Reshaping a minibinder against a Rid family hydrolase

Our starting design is a 64-residue minibinder with four strands and a helix. It lays its sheet against a helical face of the target, a Rid family detoxifying hydrolase from Aminiphilus.

Starting binder: MKIIVDKNADGTFDVLVFDGDDFEFKTLKDFEELISFLDKRYGISYSELPDILDTNFKIIYVDN

Target: MRKTVVTDKAPAAVGAYSQGTYAGDFLYLSGQIALDPATGKMVGDGDPAAETHQVMKNIQGVLASQGLSFDHVVKAVIYAASMKDFPEINKVYASYFSGSFPARCFVEVSGMALNAKVEIDIVAYKG

Modelled complex:
Amino acid sequence: MRKTVVTDKAPAAVGAYSQGTYAGDFLYLSGQIALDPATGKMVGDGDPAAETHQVMKNIQGVLASQGLSFDHVVKAVIYAASMKDFPEINKVYASYFSGSFPARCFVEVSGMALNAKVEIDIVAYKG
Amino acid sequence: MKIIVDKNADGTFDVLVFDGDDFEFKTLKDFEELISFLDKRYGISYSELPDILDTNFKIIYVDN
Repeated sequence: MRKTVVTDKAPAAVGAYSQGTYAGDFLYLSGQIALDPATGKMVGDGDPAAETHQVMKNIQGVLASQGLSFDHVVKAVIYAASMKDFPEINKVYASYFSGSFPARCFVEVSGMALNAKVEIDIVAYKG
Repeated sequence: MKIIVDKNADGTFDVLVFDGDDFEFKTLKDFEELISFLDKRYGISYSELPDILDTNFKIIYVDN
């Protein structure tokens, strides 16, 4: 049976997904966009850097609810609305890691929910 | 120069500064530290700031 994560430290799941799910010691997060956990509304005024900051805080909230940190992240996928935003997205993303970086994919996509400028999912390994 | 100011639920402030190729991210304990940091580090006086106590989030653009 799939173990699910539920926490108020990240935006509530409002559709056919969980905030995170375990497969053994691996934690898979749903993609995060710049929703405010308290209000459920987008923040950042459409600025990709501001959105990335909120996305990373949302990921941090899910990780922290499980006693984990960004040091446990083994894979990240970054989806961007425009590749021109890569430098600012990358700077904010990188600032959340203290040492080595996880495996990563960074791609431009034609669209994301709520006209998000960035969406990030991660896989963490608790062991 | 672009500065993002985001107030956290615990009353601390996240400040992200983009200055050309330079980037700085800092979490400051309260509003007094935020004002001091912006003034002393970047020369941005309180009178130049939007009313950040009325909102949790602001983007500030400063000509270099």

In the middle, the binder's Ile4, Leu16, Phe18, Phe23 and Phe25 cover a patch that includes the target's Ala49, Ala50, His53 and Val92. Around it, the binder's Lys2, Asp6 and Asp14 form salt bridges, while its fourth strand meets a target loop.

All structures and effects here come from computation, not from experiment. Each round mutates the best binder so far, which we call the template.

1. We begin with Leu16Ile, Asp22Ser and Phe25Trp. Leu16 rests on the target's His53 and Val92, Asp22 grazes its Lys91, and Phe25 lies against its His53, Ser95 and Tyr96. When these mutations are applied, contact with the target should weaken, so we keep the starting design. The model cannot place the variant reliably. A differently branched side chain and a larger ring may disturb the central fit, but we cannot separate their effects.

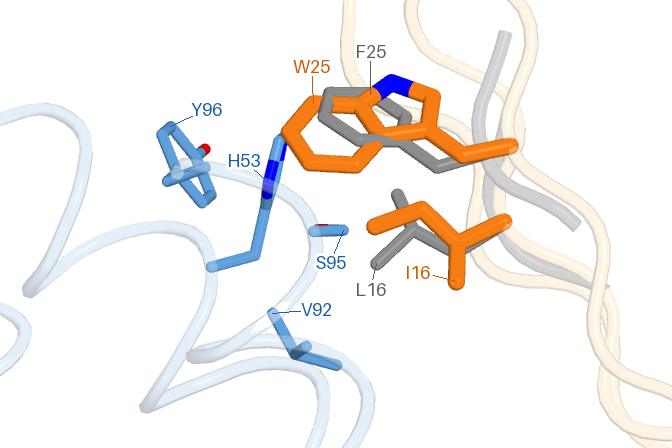
Phe25Trp and Leu16Ile near the target's His53, Val92, Ser95 and Tyr96, with old side chains gray, new ones orange and target residues blue. In every panel, a dashed line is a polar contact in that particular model; only those that persist from model to model count as bonds in the text.

2. Next come Asn8Phe and Phe23Tyr. Asn8 hydrogen-bonds to the target's Lys57, and Phe23 sits against its Lys91, Val92 and Ser95. Once this variant is considered, binding is expected to decrease relative to the template. Again the pose is uncertain. Phenylalanine cannot supply the asparagine's hydrogen bond, and tyrosine adds a hydroxyl that needs a partner; either could contribute.

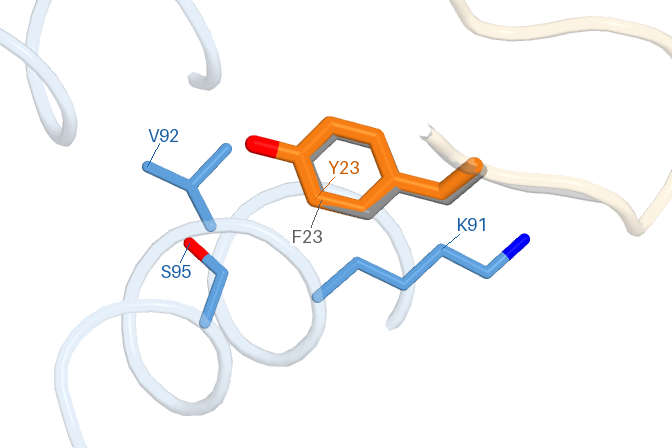
Phe23Tyr beside the target's Lys91, Val92 and Ser95.

3. Phe25Arg replaces the ring that lies against the target's His53, Ser95 and Tyr96. Swapped into the template, it boosts predicted binding, and we carry it forward. Arginine still touches Ser95 and Tyr96, and now hydrogen-bonds to both the side chain and the backbone of Ser95. Those bonds probably outweigh the lost contact with His53 and the binder's Phe23 slipping off Ser95. This edge seems to suit a long side chain with a hydrogen-donating tip.

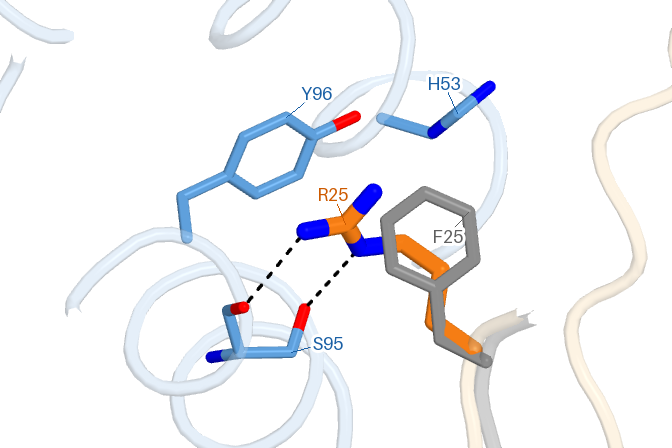
Phe25Arg with the target's His53, Ser95 and Tyr96.

4. Now take Lys2Arg, Asp21Pro and Phe23Tyr. Lys2 bridges the target's Asp47 and Glu88, the backbone of Asp21 bonds to its Lys91, and Phe23 touches its Lys91 and Val92. With these in place, the binder is predicted to underperform the template by a wide margin. Yet all three replacements keep those contacts. Elsewhere, the binder's Phe18 and Phe57 lose the target's Lys91 and Asp45 respectively, while its Asp6 gains a bond to His53. The contacts do not explain so large a drop.

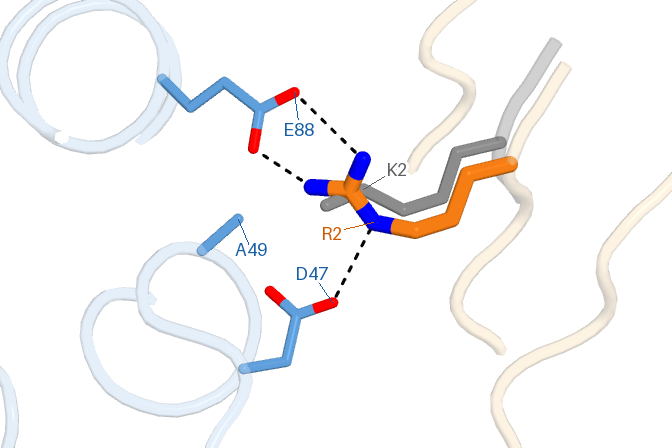
Lys2Arg near the target's Asp47, Ala49 and Glu88.

5. Here we have Lys29Ser, Leu53Asp and Phe57Ile. The first two are loop positions with no lasting target contact, while Phe57 lies against the target's Gly44, Asp45 and Ala50. When they are applied, contact with the target should strengthen, and all three join the template. Ile57 touches the target's Val43 instead, a natural aliphatic pairing. The binder's Phe23 regains Ser95 and its Asp6 bonds to His53, while its Asp14 loses bonds to His53 and Lys57. The sheet may sit better, though no single mutation can take the credit.

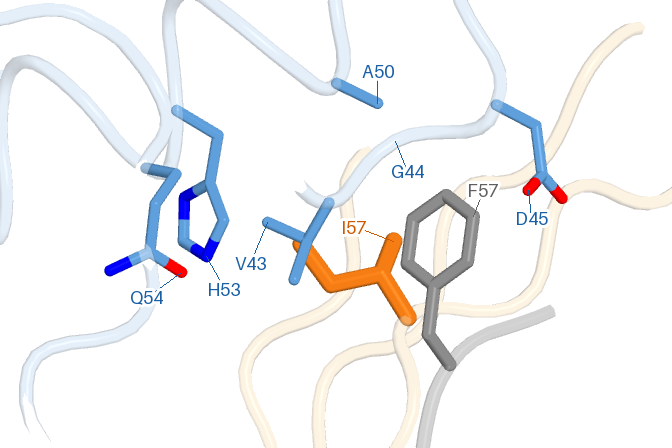
Phe57Ile among the target's Val43, Gly44, Asp45 and Ala50.

6. This round combines Phe23Tyr, Ile57Phe and Ile59Met. Phe23 touches the target's Lys91, Val92 and Ser95, Ile57 its Val43, and Ile59 its Asp47 and Ala50. Binding is expected to decrease relative to the template. Tyr23 loses Ser95, the restored Phe57 finds no stable partner, and Met59 only brushes the target's Gly44 and Ala50. The fourth strand appears to loosen without its isoleucines, although the tyrosine may share responsibility.

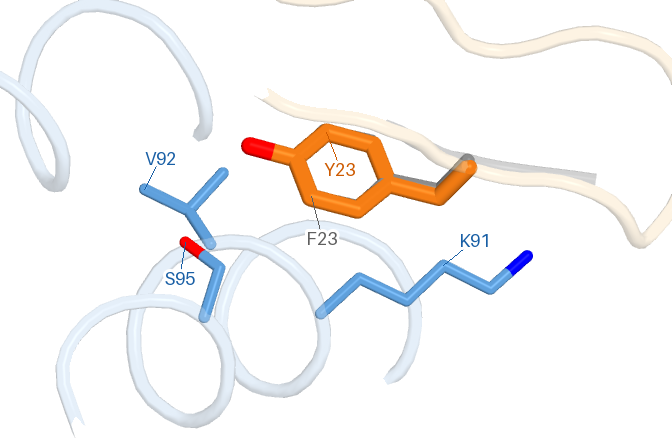
Phe23Tyr against the target's Lys91, Val92 and Ser95.

7. Ile44Val and Asn56Lys change loop residues that have no persistent contact with the target. Swapped into the template, they do not appreciably alter predicted binding, and we keep neither. The binder's Asp14 recovers its salt bridge to the target's Lys57, but neither new side chain engages the target, which probably explains the level result.

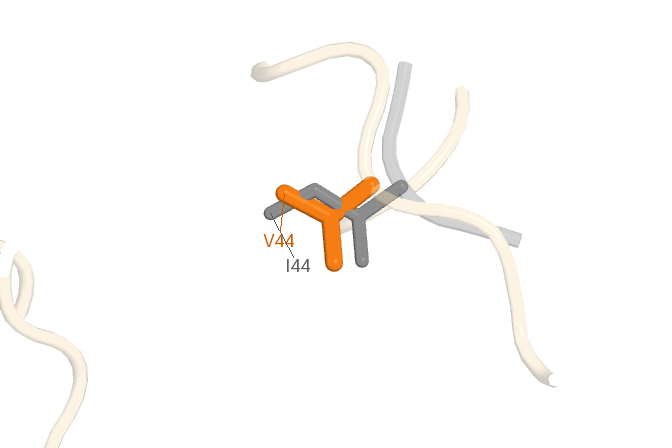
Ile44Val, with no target residue close enough to draw.

8. We turn to Leu16His, Phe23Ala and Arg25Met. Leu16 covers the target's His53 and Val92, Phe23 spans its Lys91, Val92 and Ser95, and Arg25 bonds to Ser95 and touches Tyr96. With these in place, the binder is predicted to fall far below the template. His16 keeps its neighbours and adds a bond to His53, but Ala23 reaches only Lys91, and Met25 merely touches Ser95. One new hydrogen bond apparently cannot repay the loss of a ring and the arginine's bonds.

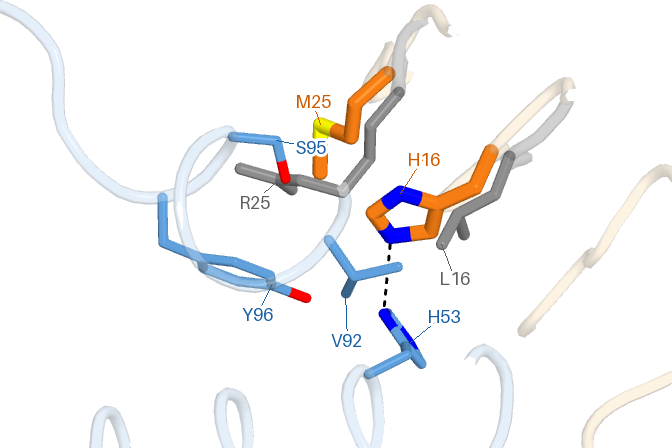
Leu16His and Arg25Met with the target's His53, Val92, Ser95 and Tyr96.

9. Consider Lys2Thr, Asn8Arg and Phe23Gln. Lys2 pairs with the target's Asp47 and Glu88, Asn8 bonds to its Lys57, and Phe23 covers its Lys91, Val92 and Ser95. When these are applied, contact with the target should weaken sharply. No trustworthy pose emerges, so we reason from chemistry alone. Threonine cannot form salt bridges, arginine brings positive charge toward a lysine, and glutamine puts a polar group where a hydrophobic ring was.

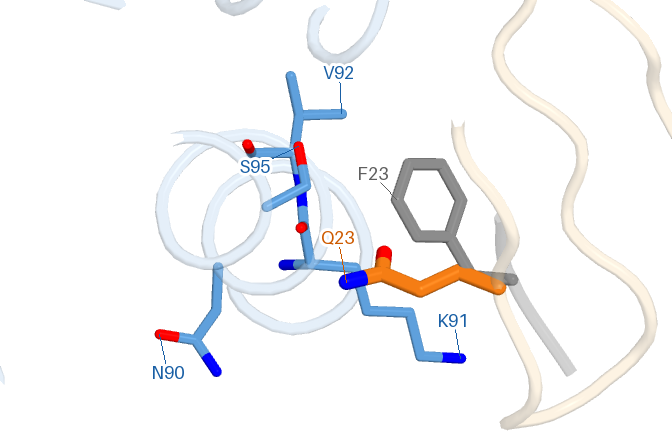
Phe23Gln, laid onto the earlier design's pose, near the target's Lys91, Val92 and Ser95.

10. Phe23Leu and Ile57Leu replace the residue over the target's Lys91, Val92 and Ser95 and the one against its Val43. Binding is expected to decrease relative to the template. Leu23 misses Ser95, and Leu57 trades Val43 for the target's Ala50. The binder's Phe18 also shifts from the target's Glu88 and Lys91 onto Val92. Both replacements are hydrophobic, so shape probably matters at one or both positions.

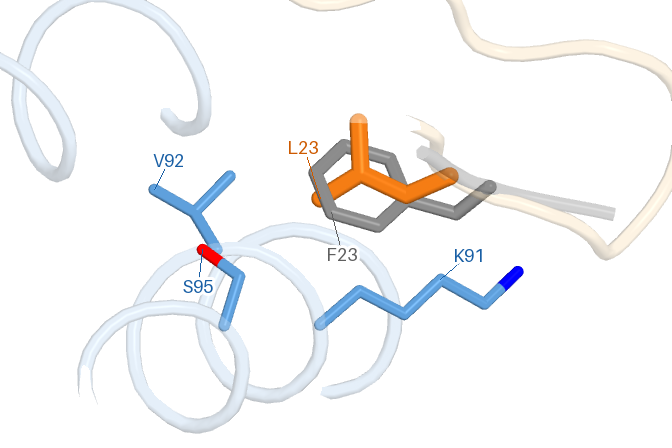
Phe23Leu beside the target's Lys91, Val92 and Ser95.

11. Thr55Lys and Asn56Lys change adjacent loop residues, neither in regular contact with the target. Swapped into the template, they boost predicted binding, and we keep both. Lys55 forms a salt bridge with the target's Asp45, while Lys56 leans on its Asp36 and hydrogen-bonds to its Gln54. The target's Lys57 exchanges the binder's Asp6 and Asn8 for Asp14. Long, positive side chains suit this acidic rim. Since Asn56Lys made no contact in round 7, Lys55 may help position its neighbour, though it is not tested alone.

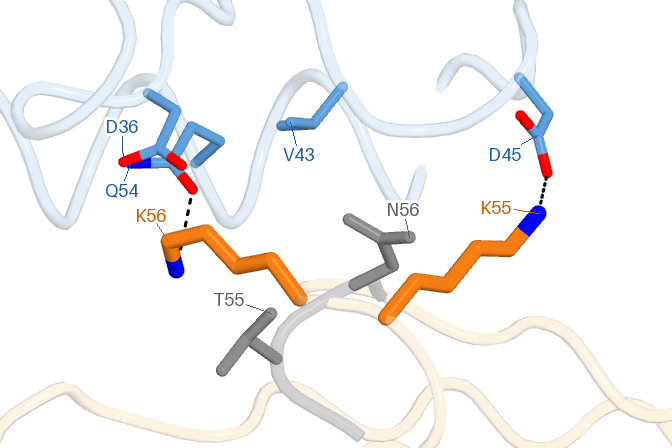
Asn56Lys and Thr55Lys with the target's Asp36, Val43, Asp45 and Gln54.

12. Asp30Ser and Lys40Ser alter a loop residue and a helix residue, both clear of the target. With them in place, the binder roughly matches the template in predicted binding, and the template stays. The serines make no contact either, so these charges seem unimportant to the interface.

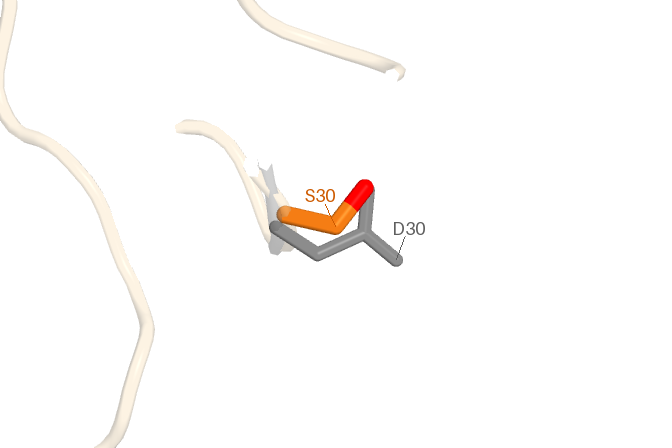
Asp30Ser, with no target residue near enough to show.

13. Phe23Trp enlarges the ring over the target's Lys91, Val92 and Ser95. When it is applied, contact with the target should weaken. Tryptophan keeps the same partners, but Lys91 loses its contact with the binder's Phe18 and its bond to the binder's Asp21 backbone. Because this mutation comes alone, we can attribute the loss to it: the bigger ring probably disrupts the arrangement around that lysine.

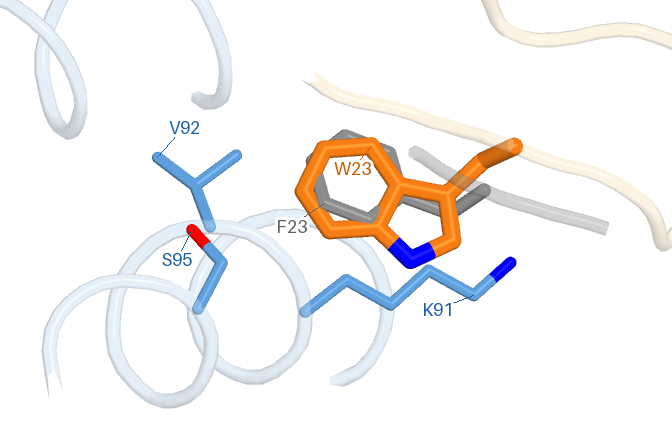
Phe23Trp against the target's Lys91, Val92 and Ser95.

14. Glu24Leu changes a third-strand residue with no sustained target contact. Binding is expected to stay level with the template, so we leave it out. Leucine makes no contact either. Side chains alternate sides along a strand, so with positions 23 and 25 facing the target, this one presumably points away.

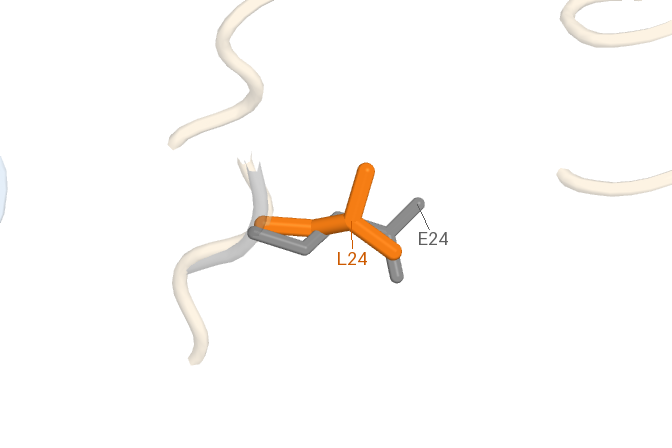
Glu24Leu, with no target residue within drawing range.

15. Now come Asp6Glu, Phe18Leu and Lys56Val. Asp6 bonds to the target's His53, Phe18 touches its Ala49, Glu88 and Lys91, and Lys56 meets its Asp36 and Gln54. Swapped into the template, these severely impair predicted binding. Glu6 keeps the bond and adds a salt bridge to the target's Lys57, but Leu18 loses Lys91 and Val56 loses both partners. The shorter side chains at 18 and 56 are the likelier causes, though neither is isolated.

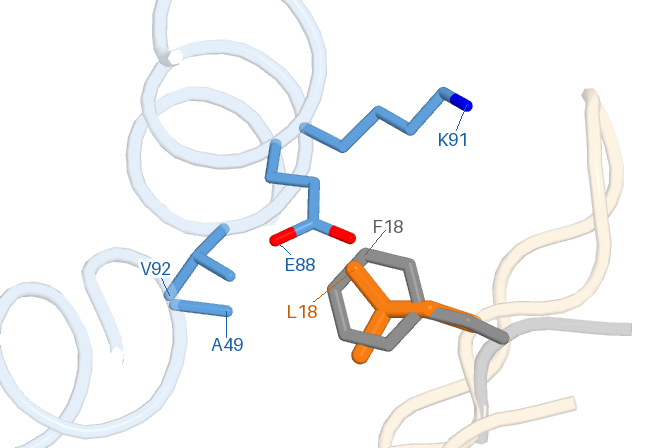
Phe18Leu among the target's Ala49, Glu88, Lys91 and Val92.

16. Ser47Glu, Leu49Ser and Ile60Leu affect two loop positions and one on the fourth strand, none engaged with the target. With these in place, the binder is predicted to perform about as well as the template, which we retain. The replacements also stay out of contact, probably leaving the interface undisturbed.

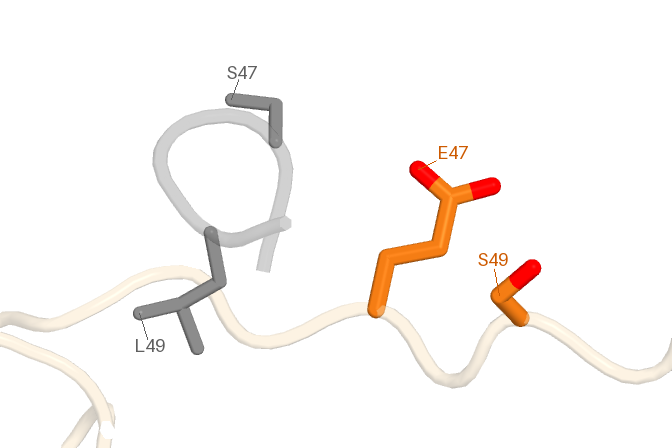
Ser47Glu and Leu49Ser, with the old binder laid onto the new pose and no target residue close enough to draw.

17. Glu32Ser changes a helix residue that has no regular partner on the target. When it is applied, contact with the target should persist essentially unchanged, and we do not adopt it. Serine finds no partner either, consistent with the sheet and its loops supplying the interface.

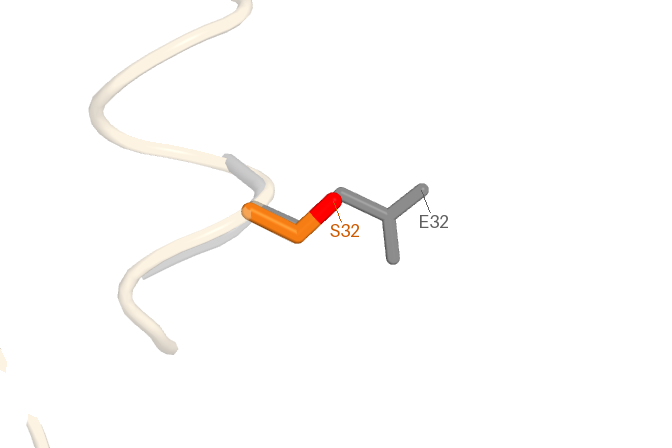
Glu32Ser, with no target residue nearby to display.

Our best design is therefore the template from round 11, carrying Phe25Arg, Lys29Ser, Leu53Asp, Thr55Lys, Asn56Lys and Phe57Ile. It is predicted to bind far better than the start, with a confidently modelled interface.

Final binder: MKIIVDKNADGTFDVLVFDGDDFERKTLSDFEELISFLDKRYGISYSELPDIDDKKIKIIYVDN

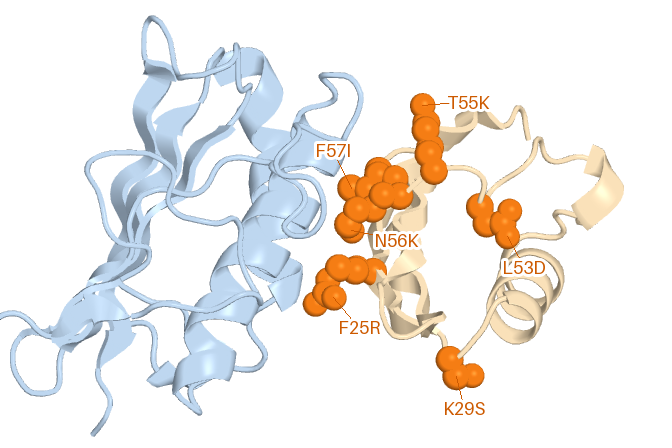
The final complex, with the target pale blue, the binder pale orange and side chains that differ from the start as orange spheres.

So what does this target want? The predictions favor a hydrophobic centre, with the binder's Ile4, Leu16, Phe18 and Phe23 covering the target's Ala49, Ala50, His53, Val92 and the stem of Lys91. On the binder's fourth strand, they favor isoleucines at 57 and 59, against the target's Val43, Asp47 and Ala50.

Around that centre, they favor polar partners. The binder's Arg25 bonds to the target's Ser95, its lysines at 2, 55 and 56 face the acidic residues, and its aspartates at 6 and 14 meet the target's His53 and Lys57.

They argue against replacing the binder's Phe23: every variant that does so fares worse, although only tryptophan is tested alone. More tentatively, they discourage shortening its Phe18 or Lys56, or removing the charge at position 2 or 25. Mutations confined to positions that stay out of the target's reach offer little predicted gain.